Mutating a nanobody against tissue alpha-L-fucosidase

The target was tissue alpha-L-fucosidase from an amniote, an enzyme that trims fucose from glycans; the sequence used may cover only one domain. The site lay across helices near the start of that sequence and the neighboring loops.

Target: MMPDLAFLAEFHCVCSLQELVQTVSLGGNYLLNIGPTKDGLIVPIFQERLLALGKWLSINGEAIYASKPWRVQWEKNTTSVWYTSKGSAVYAIFLHWPENGVLNLESPITTSTTKILMLGIQGDLKWSTDPDKGLLISLPQLPPSAVPAEFAWTIKLTGVK

Starting nanobody: EVQLVESGGGLVRAGGSLRLSCAASLRSDDLPITRAGWFRQDPGKEREFVAAILWDGGRTSYPDSVKGRFTISKDNARNAVYLQMNNLKPEDTAVYYCAVKVLDRGRALFPLYWGQGTQVTVSS

A model of the two together, with the target as the first chain:
Amino acid sequence: MMPDLAFLAEFHCVCSLQELVQTVSLGGNYLLNIGPTKDGLIVPIFQERLLALGKWLSINGEAIYASKPWRVQWEKNTTSVWYTSKGSAVYAIFLHWPENGVLNLESPITTSTTKILMLGIQGDLKWSTDPDKGLLISLPQLPPSAVPAEFAWTIKLTGVK
Amino acid sequence: EVQLVESGGGLVRAGGSLRLSCAASLRSDDLPITRAGWFRQDPGKEREFVAAILWDGGRTSYPDSVKGRFTISKDNARNAVYLQMNNLKPEDTAVYYCAVKVLDRGRALFPLYWGQGTQVTVSS
């Protein structure tokens, strides 16, 4: 008897973007456990999730492939922000678009050479610092199209500590 | 480690309602819940998915057999998961299990924990 497919899809989510981001930020290896059923079938929900993950990686893979944990792995006071690093670049991957369009990051320390951009969008993002809140990044306006329920966006920071 | 305590089961007549509760006891802030759900099983049958909720964002999911009758919800402050079951039918009779998946930040893993189950019996 096959395992409950809904259990596999909802709880043993091998293609979860959130789990990928969290695992890599913590320095773990994200293992894709996509076993066919005993009848040799790959369930459609896993195929759909694999394709969606691939599309996300085509834009955001810079923050994932060959990355390392940063000195801070997640933000404690800003919900669902996870960090990776590569060379001198720091990537902040956020899972919730802030309602006011301003991403608040307490951990990066800016310098005179700080540059901030969003992967997949041309142009630098405007930013400022606040003594109490830290780094405030003005995000681009969200597109009107539907956003998947489980999604992520990547900020690339250079010239930060 | 995570422990789950289920309650709210019992005997109810067809058309009635029950509310199941599941309280998760977590050791630390390093084990946040990432998703939760309810499953059910009759003796001699395979376990059946009933409802799921993503902890972040709150997206819910239901099979057609319970959609519109059952509602999953959560309480972040209490680390609790609920299942409101309305318009119950005899075929809803089963042992109901709460399940949670957590992020173990220290191990970079997503372990899954199950409750012991609570019996729901719907009489015609």

All structures and binding outcomes here were computed, not measured. Numbering runs sequentially along each chain and follows no antibody scheme.

In the starting model, the binder's framework residues F39, F49 and W114 covered a helix carrying the target's F7, E10 and F11, while CDR2 and CDR3 reached the surrounding surface. Each trial mutated the current lead, meaning the best design up to that point.

1. D56->F + R105->K. In CDR2, D56 had hydrogen-bonded to target S80 and H96, while R105 in CDR3 lay against target L26 and W74. Predicted affinity was higher than the starting design's, and this became the current lead. F56 rested on target T79 and S80, with its backbone hydrogen-bonding to target Q18. K105 kept the old contacts and added target W82, though binder R35 lost contact with target F11. The new packing probably outweighed the lost hydrogen bonds, but neither mutation was tested alone.

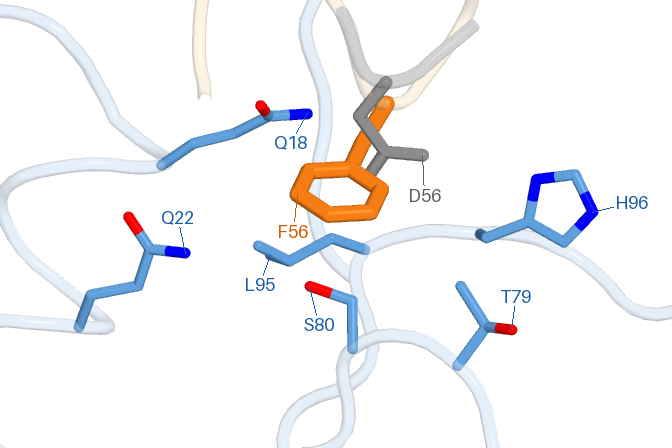
D56->F beside target Q18, T79, S80 and H96, with the old side chain gray, the new one orange and target residues blue. Each close-up shows one of several predicted models, with close polar atoms joined by dashes; the description keeps to bonds found in a majority of the models.

2. A36->V + F110->L. A36 in CDR1 only grazed target F11, and F110 in CDR3 lay against target E19 and Q22. The modeling suggested that the pair greatly loosened binding, so the current lead stayed. No reliable bound arrangement emerged. Leucine may have been a poor substitute for the ring's broad face, or valine may have crowded position 36.

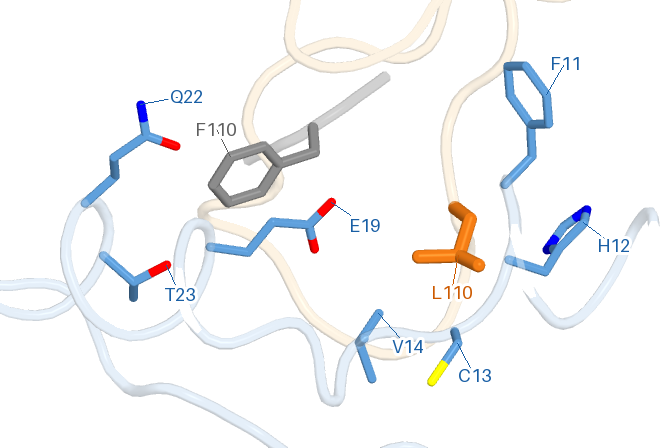
F110->L overlaid on the earlier design's pose, with target E19, Q22 and T23.

3. L112->F. This CDR3 leucine sat against target F7 and F11. Introducing phenylalanine sharply decreased predicted affinity, and the mutation was dropped. The binder could not be placed with confidence. Although the side chain stayed hydrophobic, a larger, rigid ring may not have fitted beside the target's own rings.

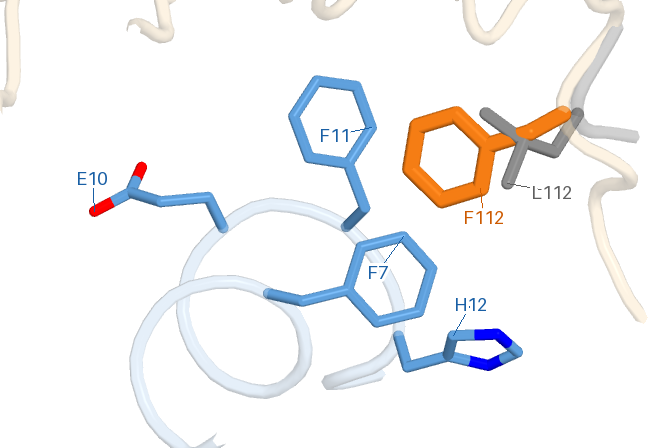
L112->F overlaid on the earlier design's pose, with target F7 and F11.

4. T34->S + R59->K. T34 in CDR1 brushed target Q22, and R59 in CDR2 rested on target A149. The resulting nanobody was predicted to be a far looser binder than the current lead and was set aside. Its position on the target was uncertain. Both swaps were conservative, and the old contacts did not explain so large a loss.

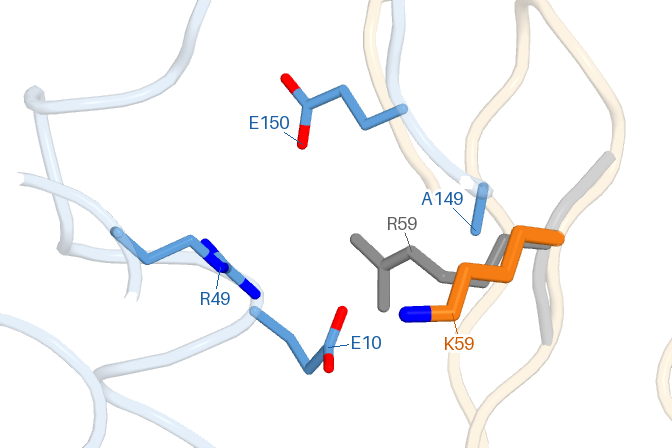
R59->K overlaid on the earlier design's pose, with target R49, A149 and E150.

5. G37->N. This CDR1 glycine made only glancing contact with target F11. What asparagine did to predicted binding was reduce it severely, so glycine stayed. There was no dependable complex to inspect. Glycine has no side chain, and adding one may have taken up space needed by the target's ring or the binder's own fold.

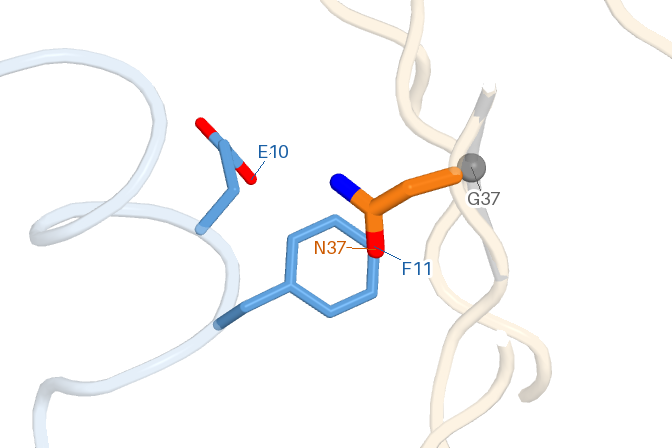
G37->N overlaid on the earlier design's pose, with target E10 and F11.

6. K101->Y + L112->R. In CDR3, K101 formed a salt bridge with target E19 and a hydrogen bond to the backbone of target F11, while L112 touched target F7 and F11. Computed affinity turned out much lower, and neither mutation was kept. The model gave no trustworthy pose. Tyrosine could not supply a salt bridge, and arginine brought charge to an aromatic patch, so either could have been responsible.

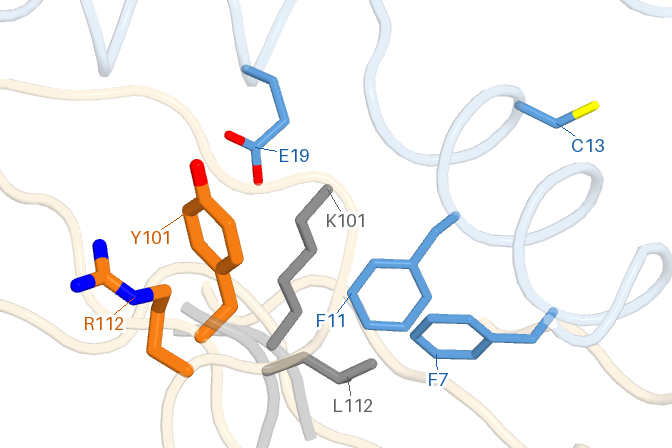
K101->Y + L112->R with target F7, F11 and E19.

7. F56->R + L103->W. F56 contacted target Q18, T79 and S80, and L103 in CDR3 nestled against target Q22, L26 and W82. The variant's predicted affinity was far below the current lead's, and it was discarded. No convincing complex formed in the model. Arginine may have given up useful ring packing, or tryptophan may have overfilled the leucine's space.

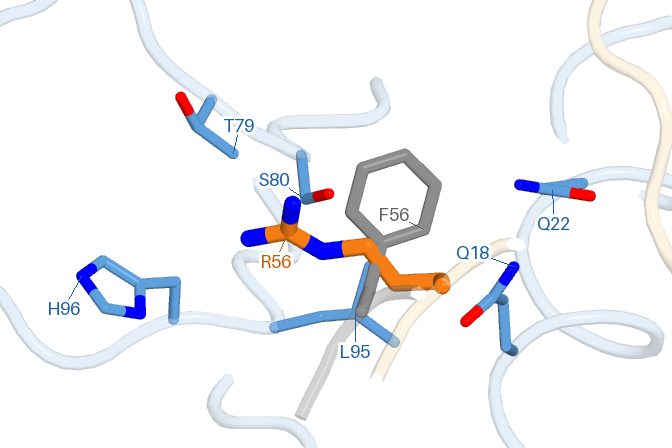
F56->R with target Q18, T79, S80 and H96.

8. A108->I. This CDR3 alanine touched target L26. The modeled complex suggested that isoleucine tightened binding, and the variant became the current lead. I108 kept that contact and extended to target T23 and G28. The larger branched side chain probably buried surface that alanine's methyl group could not reach, and as a lone mutation it could take the credit.

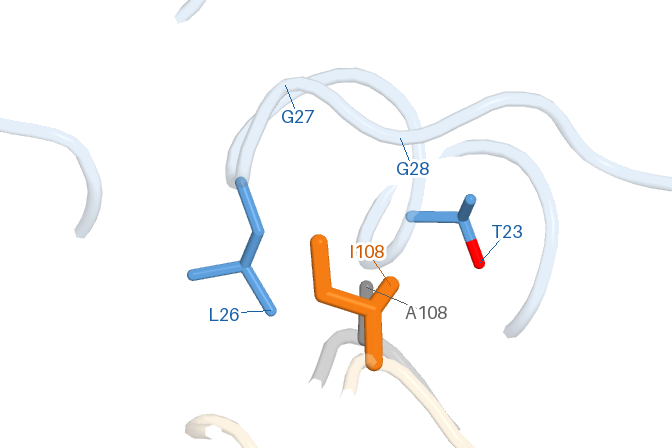
A108->I with target T23, L26, G27 and G28.

9. P32->M + A52->P. P32 in CDR1 had no persistent target contact, while A52 in CDR2 sat against target E10 and F11. Introducing the pair greatly decreased predicted affinity, leaving the current lead in place. The binding geometry was unresolved. Removing one proline and adding another changed the backbone constraints in both CDRs, which may have disturbed their shapes in this sequence.

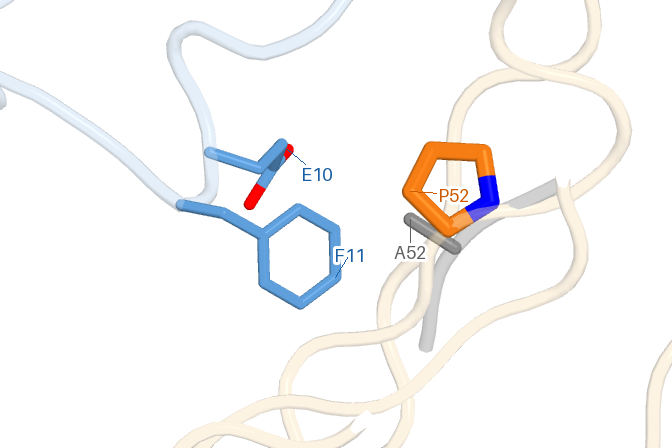
A52->P overlaid on the earlier design's pose, with target E10 and F11.

10. L112->A. In the current lead, L112 lay against target F11. The alanine variant was modeled as a much looser binder and was not carried forward. It had no reliable pose. Trimming the side chain to a methyl group probably left a gap beside the target's ring.

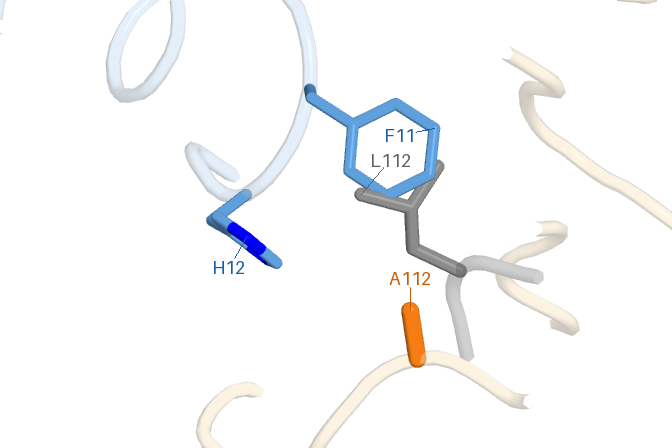
L112->A with target F11 and H12.

11. L112->N. This mutation replaced the same leucine beside target F11. Its predicted effect was to reduce binding drastically, so leucine stayed. The binder again lacked a confident placement. Asparagine is close to leucine in size but polar, which suggested, along with the earlier swaps, that this position needed both the right shape and a hydrophobic surface.

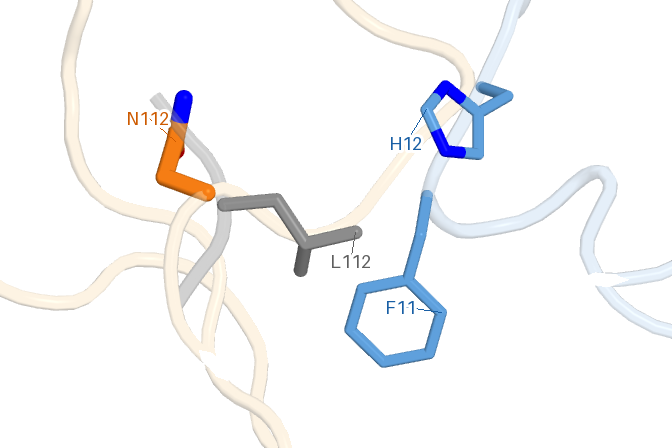
L112->N overlaid on the earlier design's pose, with target F11 and H12.

12. A99->G + L112->A. A99 in CDR3 skimmed target F11, the ring that L112 also contacted. Predicted affinity turned out far lower, and the pair was rejected. No credible pose was found. L112->A had already caused a large loss alone, so this showed only that glycine at 99 did not rescue it.

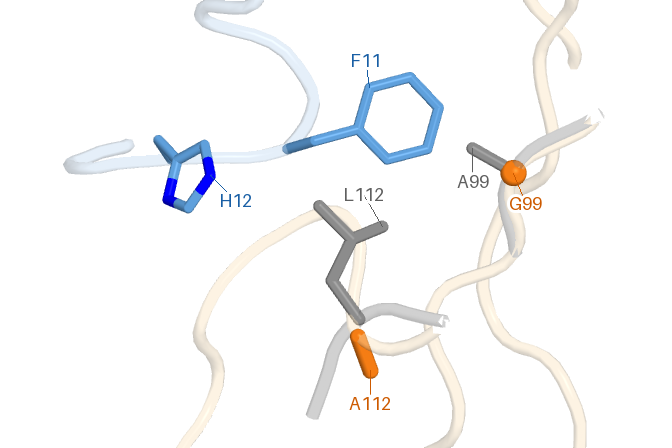
A99->G + L112->A overlaid on the earlier design's pose, with target F11 and H12.

13. L54->S + R59->Y. In CDR2, L54 touched target Q18 and E150. R59 by now lay along target V147, P148 and A149, hydrogen-bonding to the backbone of V147 and P148. The variant's affinity appeared lower in the model, so the current lead stayed. S54 retained only target E150 and Y59 only target A149, while binder R35 lost a hydrogen bond to target S16. The thinner interface probably explained the decline, though the mutations' shares could not be separated.

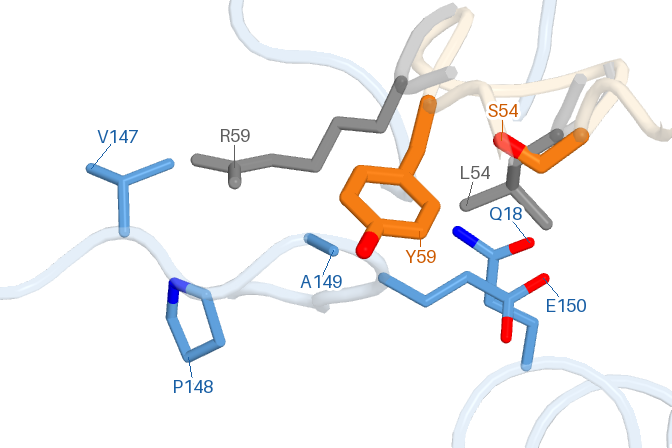
L54->S + R59->Y with target Q18, V147, P148, A149 and E150.

14. A52->P. This time the alanine against target E10 and F11 was replaced alone. The modeling suggested much looser binding, and the current lead was unchanged. No dependable pose emerged. Proline restricts the backbone and removes its amide hydrogen, which CDR2 apparently could not accommodate with its other residues as they stood.

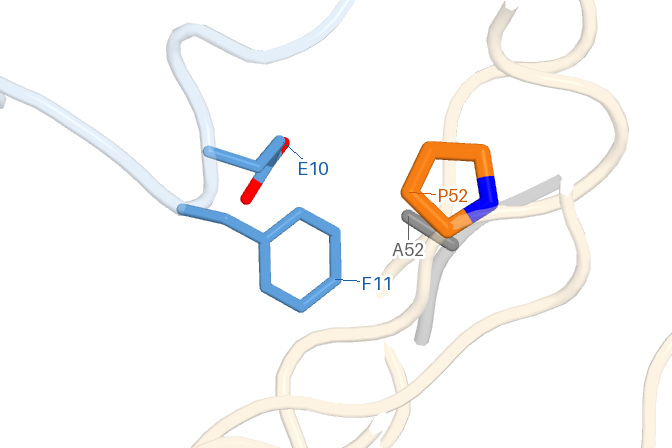
A52->P overlaid on the earlier design's pose, with target E10 and F11.

15. G37->L. The glycine at the edge of target F11 was given a hydrophobic side chain. Introducing it decreased predicted affinity steeply, and it was not kept. The complex could not be modeled with confidence. With asparagine and leucine faring alike, lack of room was a likelier explanation than polarity.

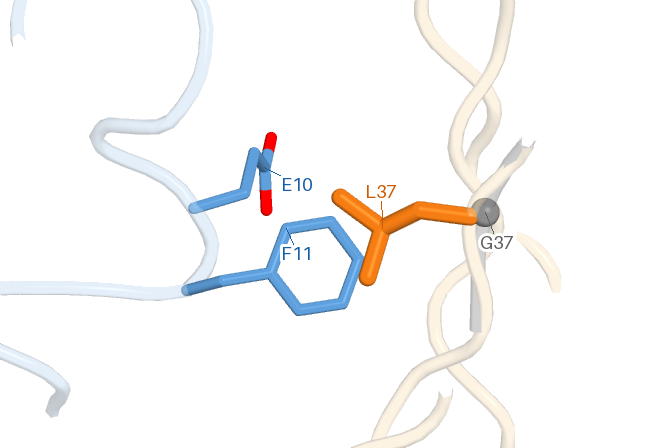
G37->L overlaid on the earlier design's pose, with target E10 and F11.

16. G57->L. This CDR2 glycine lightly touched target L95 and H96. The result was predicted to be a far looser binder than the current lead and was dropped. Its placement was unreliable. Leucine may have crowded the target, or the loop may have needed a backbone bend that glycine adopts more easily.

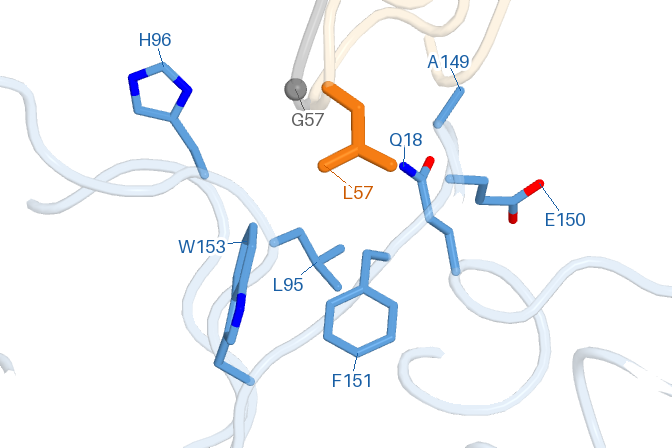
G57->L with target L95, H96, A149 and E150.

17. A52->P + R59->V. A52 contacted target E10 and F11, while R59 ran along target V147 to A149 and hydrogen-bonded to that loop's backbone. What the pair did to predicted binding was improve it, making this the current lead. P52 touched only target E10, V59 just grazed target A149, and binder L54 lost target Q18. However, binder G58 gained a backbone-to-backbone hydrogen bond with target A149. Since proline alone had fared so badly in the same lead, valine evidently changed its effect, perhaps by letting CDR2 settle differently. R59->V was never tested alone.

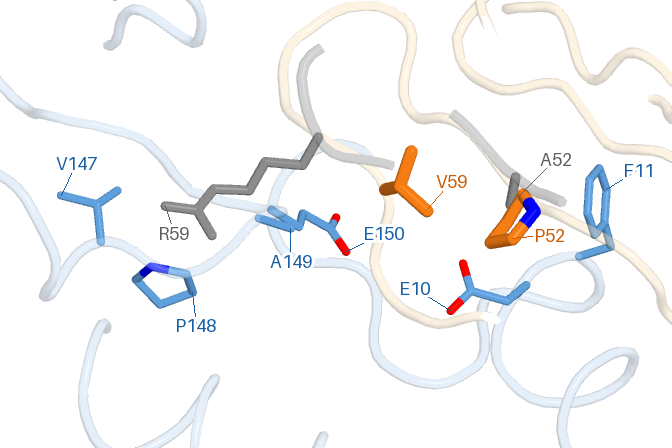
A52->P + R59->V with target E10, F11, V147, P148 and A149.

18. V59->Y + K101->V. V59 had only marginal contact with target A149, while K101 still paired with target E19 and the backbone of target F11. Computed affinity turned out much lower, and the current lead stood. No reliable pose was obtained. Valine could make neither of lysine's polar interactions, a plausible cause, but tyrosine might also have upset CDR2.

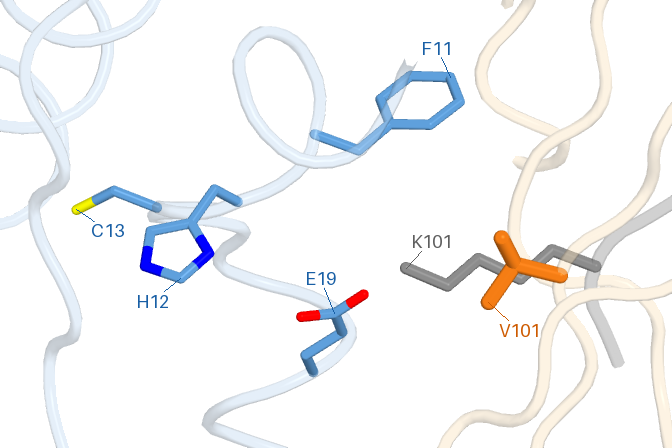
K101->V with target F11, H12, C13 and E19.

The best design overall came from trial 17 and carried A52->P + D56->F + R59->V + R105->K + A108->I. It was predicted to bind far better than the starting nanobody, with a confidently modeled interface.

Final nanobody: EVQLVESGGGLVRAGGSLRLSCAASLRSDDLPITRAGWFRQDPGKEREFVAPILWFGGVTSYPDSVKGRFTISKDNARNAVYLQMNNLKPEDTAVYYCAVKVLDKGRILFPLYWGQGTQVTVSS

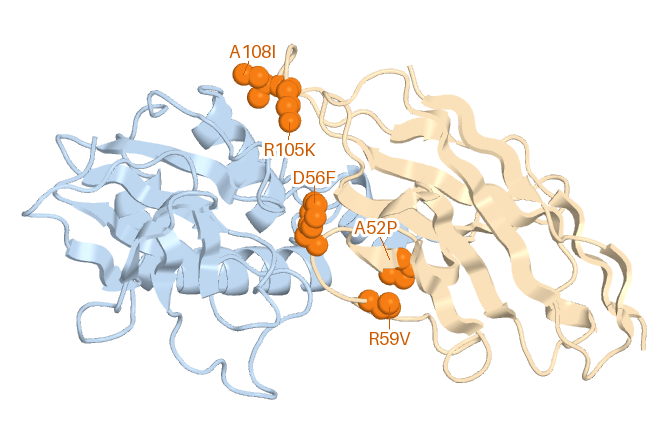
The whole final complex, with the target pale blue, the binder pale orange and side chains that differ from the start as orange spheres.

The predictions favored a close hydrophobic fit around target F7 and F11, supplied by binder F39, L112 and W114. Leucine at 112 beat larger, smaller and polar replacements, and nearby 37 was best left as glycine. Positive side chains met the target's acids: binder R35 formed salt bridges with target E10 and E150, and binder K101 with target E19. R35 was never mutated, and K101 only in pairs, so their importance was inferred mainly from contacts.

Around target L26, the models favored side chains with substantial hydrocarbon surface: binder L103, the stem of K105 and especially I108. Binder F110 covered target E19 and Q22. In CDR2, the preferred arrangement had F56 against target T79, S80 and L95, glycine at 57, the G58 backbone bonded to target A149, and P52 together with V59.

The predictions argued against adding bulk at binder 37 or 57, replacing L112, giving up the charge at 101, or introducing P52 without its partner at 59.